Reshaping a nanobody against a bacterial UBP-type domain

A protein surface made mostly of loops poses an awkward chemical problem. At this site on a bacterial UBP-type domain-containing protein, charged side chains lie among valines, a tryptophan and exposed backbone groups. A binder must cover the nonpolar parts while compensating any polar group that it deprives of water.

The target sequence is: MAQECAHLDQIRITDTDKHVCEDCVKTGSSWVHLRLCLSCGHVGCCDSSPNRHASKHFITSGHPLVRSIEAGESWVWCYVDRVVAGELAE

The starting nanobody is: QVQLVESGGGLVQAGDSLRLSCAASGRTSSIIYEGWFRQAPGKERERVASIFVSYGSTDYADSVKGRFTISRDNAKRTLYLQMNTLKPEDTAVYYCAALDRYNNWYWGQGTQVTVSS

A model of the two together, with the target as the first chain:
Amino acid sequence: MAQECAHLDQIRITDTDKHVCEDCVKTGSSWVHLRLCLSCGHVGCCDSSPNRHASKHFITSGHPLVRSIEAGESWVWCYVDRVVAGELAE
Amino acid sequence: QVQLVESGGGLVQAGDSLRLSCAASGRTSSIIYEGWFRQAPGKERERVASIFVSYGSTDYADSVKGRFTISRDNAKRTLYLQMNTLKPEDTAVYYCAALDRYNNWYWGQGTQVTVSS
């Protein structure tokens, strides 16, 4: 079921060549899965990761939307509305 | 599987330049990210400069922007850090590091850089 999200007009970036957590690499840390911020292109680690950098990026930036960049995943998550807001093609 | 060996450290005066080298050997074809880190006595290790191997983009700590340049010689499998306008605050052990596509980090032994005033 598609869910309503009021933030889709904030999408500016939909893909990336950066397949690392940008914050984890500053400390030599590791992650589980990666999320791309669709507003500014920040790549952060998921909430199953020790550092949870994607959620921290939302808290500090206010940017509402991330997409998974894991192979076979296409979903978009909205932190503000707490819904899967859609899908993006690879 | 990847070995990293740093060289080029030493004692210099403030305002001088140094060039660090990091020779890589072993199974280097899986490396996606390389960087220089440093650790001063009593401080945590910090990223100084880094490069994404496949697309060549670089990033720097704010404290070294405009003074340090990271570069890579693919043929020699060597990572460089050109350090200009050195300050006493740059005194640290400098480490070369690499990350492979399997999320494994490899670290060199470190090379001491000491900058006197």

Nothing here is measured in a laboratory, as both structures and outcomes are computational predictions. Numbering runs sequentially along each chain and follows no antibody convention. Every swap is made in the binder, on the best design so far, called the template.

At the outset, the binder's Y33 (CDR1) rests against target V25, while F52 and Y55 (CDR2) cover the target's K18 and V20, and D17, respectively. In CDR3, L99 and N103 meet target W31, and W105 lies against target V25 and G28. Framework residues F37 and R47 touch target T27 and K26.

The first trial combines S54→R and Y55→T in CDR2, which together appear beneficial to predicted binding. Position 54 has no stable contact before or after, and the smaller threonine only grazes target D17, against which the tyrosine rested. These contacts do not explain the gain. Both swaps enter the template.

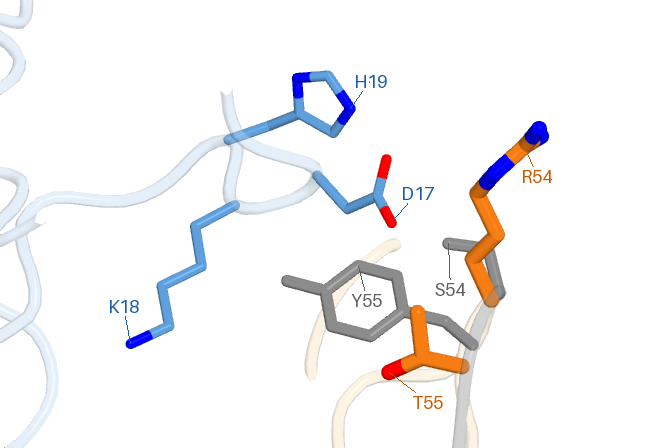
S54→R and Y55→T near target D17, K18 and H19, with old side chains in gray, new ones in orange and target residues in blue. In every panel, a dashed line is a polar contact in that particular model; a bond that most other predictions lack is treated as absent in the text.

Taken alone, the N103→S variant is predicted to bind more tightly than the template. Serine keeps the asparagine's hydrogen bonds to target S30 and the backbone of W31, and adds one from its own backbone to S30. The binder's I32, Y33 and L99 also gain contact with target V20, suggesting that the shorter side chain lets the surfaces settle closer. S103 is carried forward.

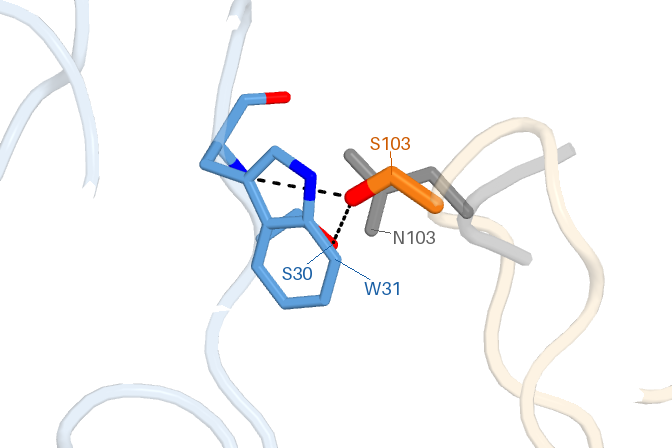
N103→S beside target S30 and W31.

The computed affinity conferred by R54→D with S103→R trails that of the template. In the current model R54 forms a salt bridge with target D17, which the like-charged aspartate cannot do. R103 bonds to the backbone of target W31 and V32 but gives up the bonds to S30. Either loss could be responsible, and neither swap is kept.

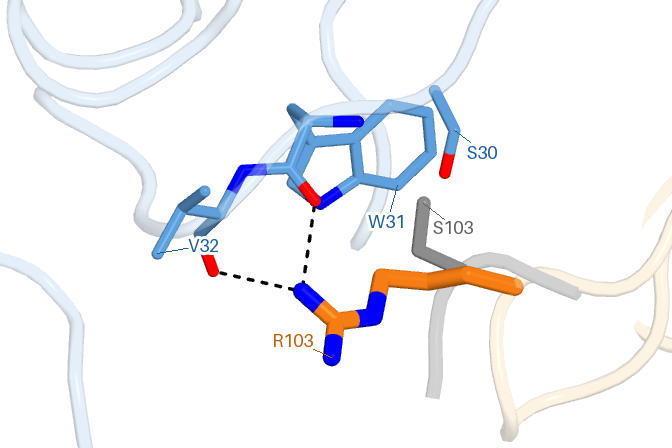
S103→R beside target S30, W31 and V32.

Next Y33→N, F52→I and L99→G are evaluated together, and the result is a far looser binder in prediction. No reliable pose emerges, so the new contacts are unknown. All three original residues touch target V20, and they also cover V25, K18 and W31, respectively. Removing so much nonpolar surface plausibly undermines the interface, and the template stands.

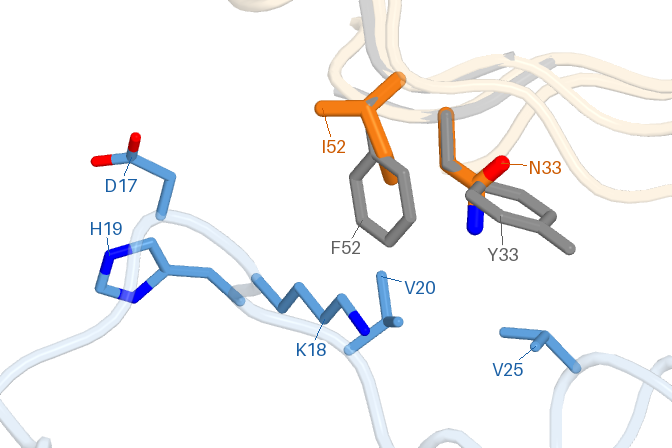
Y33→N and F52→I near target D17, K18, H19, V20 and V25, with the variant laid onto the earlier design's pose.

The combination of R54→S, T55→I and S103→G appears highly detrimental to modelled binding. The complex cannot be placed with confidence. The swaps remove both the charge that pairs with target D17 and the hydroxyl beside target S30, but their effects cannot be separated, and all are discarded.

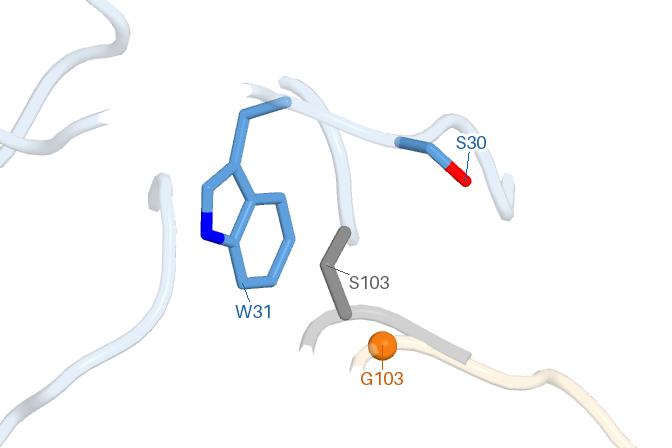
S103→G beside target S30 and W31.

Taken as a pair, I32→V and W105→Y are expected to bind much less tightly than the template. Again the pose is uncertain. I32 of CDR1 lies against target H19 and V20, while W105 touches target V25 and bonds to the backbone of G28 and S29. Both replacements are conservative but smaller, so one or both may fall short of these partners. The template is unchanged.

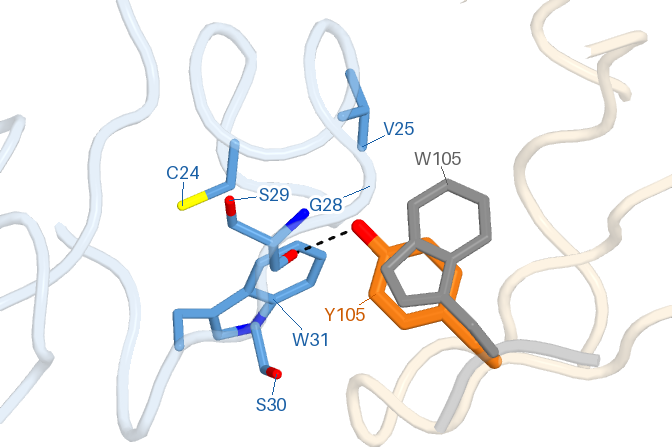
W105→Y near target C24, V25, G28, S29, S30 and W31.

The predicted affinity conferred by L99→V exceeds that of the template. Valine keeps the contact with target W31 and loses that with V20, while the binder's W105 gains contact with target S29. A more compact residue may let CDR3 seat better, although the contacts alone leave the cause unclear. V99 is retained.

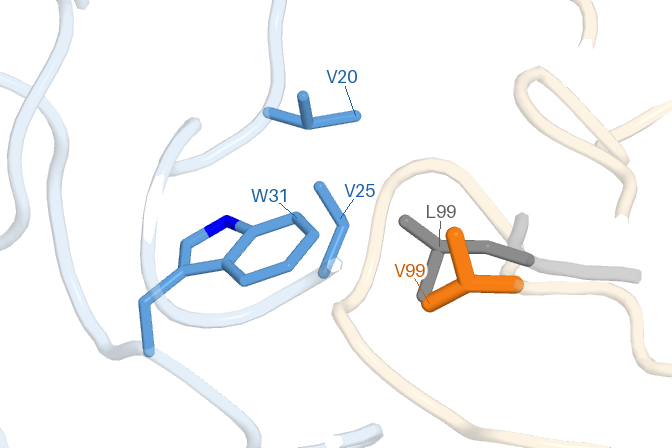
L99→V near target V20, V25 and W31.

With Y33→K under evaluation, the model yields a far looser binder than the template. Tyrosine spans target V20 and V25, whereas lysine reaches only V25. A charge beside these valines probably pays for lost water without finding a partner, so the swap is rejected.

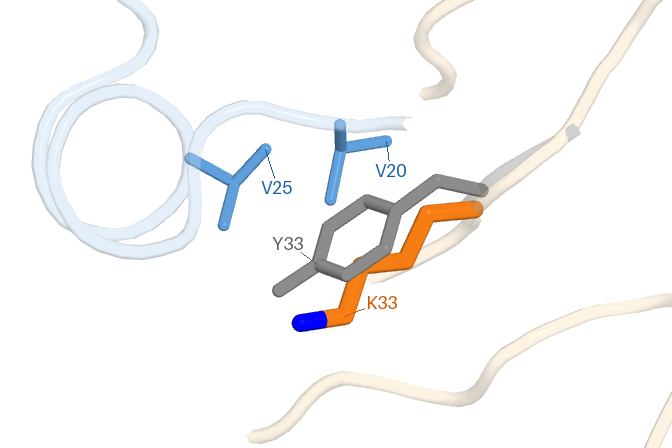
Y33→K beside target V20 and V25.

Together, F52→H, R54→H and S103→E appear strongly detrimental in the prediction. No dependable pose is found. The swaps put a more polar ring by target V20, likely weaken the pairing with target D17, and bring a long acid to target S30 and W31. Any of these might contribute, and none is kept.

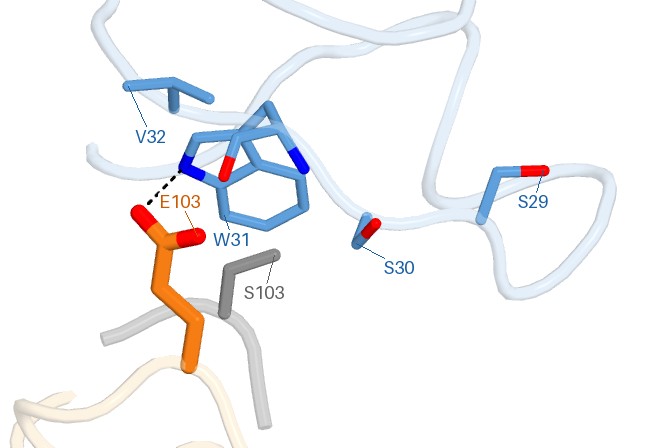
S103→E near target S29, S30, W31 and V32.

Taken together, Y33→L, R54→L and S103→Y are predicted to bind more tightly than the template. L33 still covers target V20 and V25, while L54 abandons the salt bridge to D17 and has no steady partner. Y103 trades the serine's hydrogen bonds for contact with target W31, V32, L34 and E70, including a hydrogen bond to E70. Elsewhere, the binder's R47 gains a backbone-to-backbone bond with target K26, and W105 loses its bond to target G28. The tyrosine's wider reach is a plausible cause, but this trial cannot apportion credit. All three join the template.

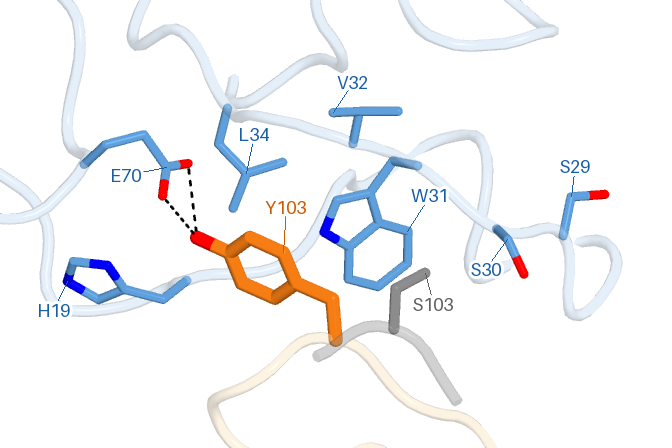
S103→Y near target H19, S29, S30, W31, V32, L34 and E70.

The modelled affinity conferred by I32→H, F52→D and W105→I falls far behind that of the template. There is no trustworthy pose to inspect. The first two swaps bring polar groups to target V20, and the third removes a ring that now touches target V25 and G28 through W31. These liabilities remain entangled, and the variant is set aside.

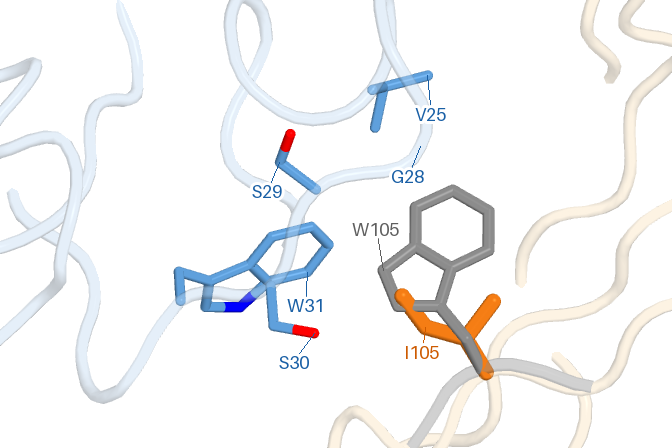
W105→I near target V25, G28, S29, S30 and W31, with the variant laid onto the earlier design's pose.

When Y103→G is evaluated, the resulting binder is predicted to be looser than the template. Glycine makes a backbone hydrogen bond to target S30 but loses the contacts with W31, V32, L34 and E70. This single swap indicates that the tyrosine side chain contributes, and it stays.

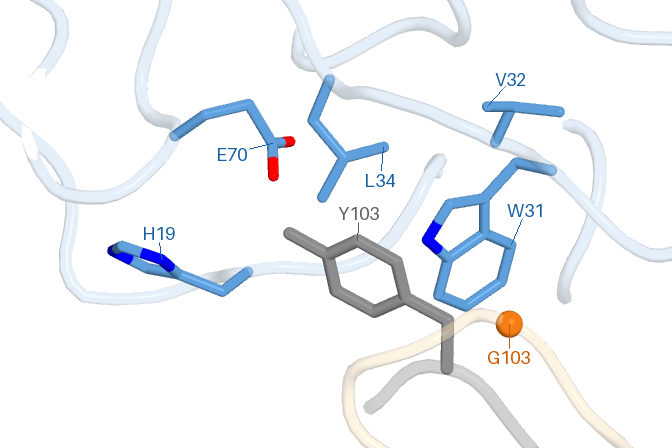
Y103→G near target H19, W31, V32, L34 and E70.

Y103→W appears severely detrimental to computed binding. The model offers no convincing pose, so aromatic character alone is evidently insufficient. The bulkier indole may not fit between target W31 and L34, and it lacks a hydroxyl for E70. Tyrosine is retained.

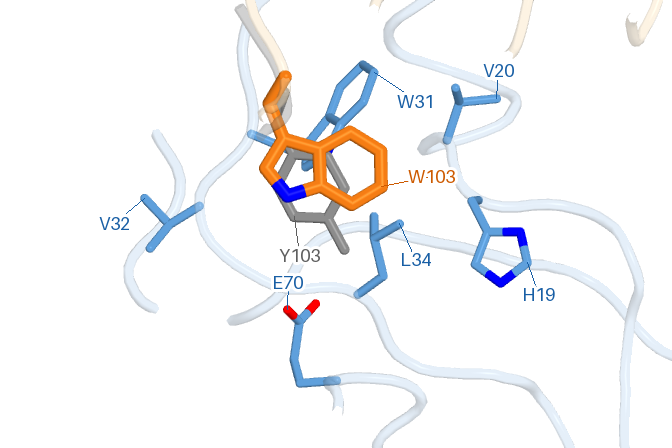
Y103→W near target H19, V20, W31, V32, L34 and E70.

As a group, L33→V, F52→Y and Y103→N may well bind far less tightly, according to the model. The pose is unresolved. Valine shortens the reach toward target V20 and V25, tyrosine adds a hydroxyl near target K18 and V20, and asparagine is probably too short to reach target E70. No single swap can be blamed, and the template persists.

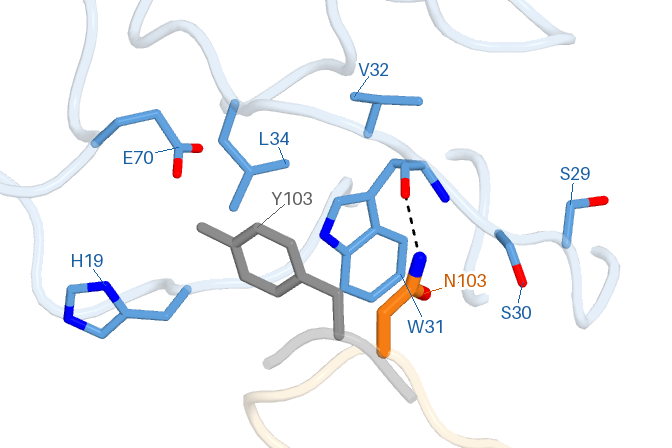
Y103→N near target H19, S29, S30, W31, V32, L34 and E70.

The expected affinity conferred by Y103→K trails that of the template by a wide margin. Lysine touches target W31, bonds to the backbone of V32 and forms a salt bridge with E70. However, it misses L34, and the binder's W105 loses contact with target S29 and S30. The charge pair seemingly cannot replace the ring's fit, and the swap is dropped.

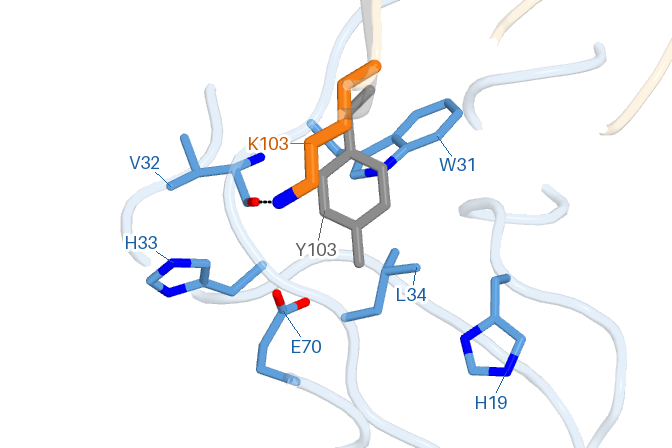
Y103→K near target H19, W31, V32, H33, L34 and E70.

The evaluation of Y103→M gives a binder predicted to be far looser than the template. Methionine touches target W31 and V32 but neither L34 nor E70, and the binder's W105 loses contact with target S30 and W31. Since glycine costs less, an ill-fitting side chain here may be more disruptive than none. Y103 remains.

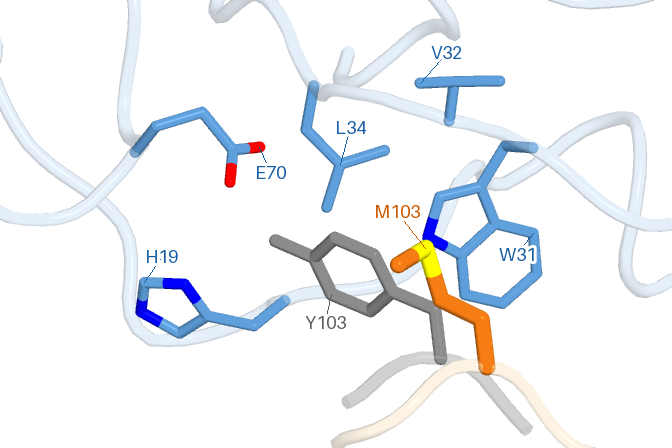
Y103→M near target H19, W31, V32, L34 and E70.

The best design overall therefore carries Y33→L, S54→L, Y55→T, L99→V and N103→Y relative to the start. Its interface is modelled with confidence, and its predicted binding is far better than that of the original.

Its sequence is: QVQLVESGGGLVQAGDSLRLSCAASGRTSSIILEGWFRQAPGKERERVASIFVLTGSTDYADSVKGRFTISRDNAKRTLYLQMNTLKPEDTAVYYCAAVDRYYNWYWGQGTQVTVSS

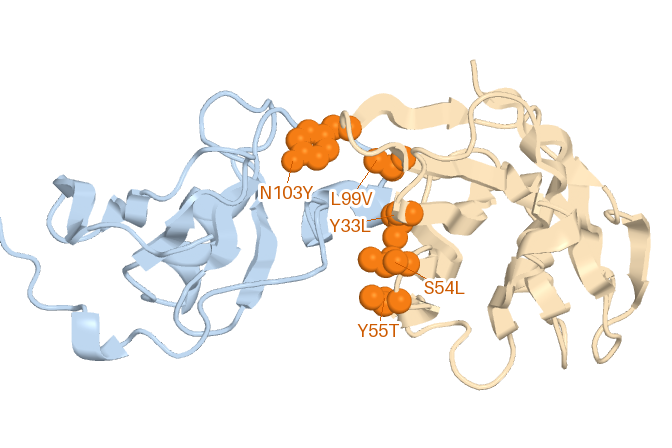
The final complex, with the target in pale blue, the binder in pale orange and side chains that differ from the start as orange spheres.

For this target, the predictions favor nonpolar cover of V20 and V25, supplied by the binder's I32, L33 and F52, and a compact valine at binder position 99 against target W31. At binder position 103 they favor tyrosine, whose ring reaches target W31, V32 and L34 while its hydroxyl is suited to bond with E70. The binder's W105 covers the target's G28 to W31 loop, and framework residues F37, R45, R47 and W107 meet the stretch from V25 to G28. The preferences for I32, F52 and W105 are tentative, since these change only in combination, and the framework is untested. The predictions argue against lysine at binder position 33, against glycine and especially tryptophan, lysine or methionine in place of Y103, and against relying on salt bridges: the one to target D17 is dispensable, and the one to E70 does not make up for lost packing.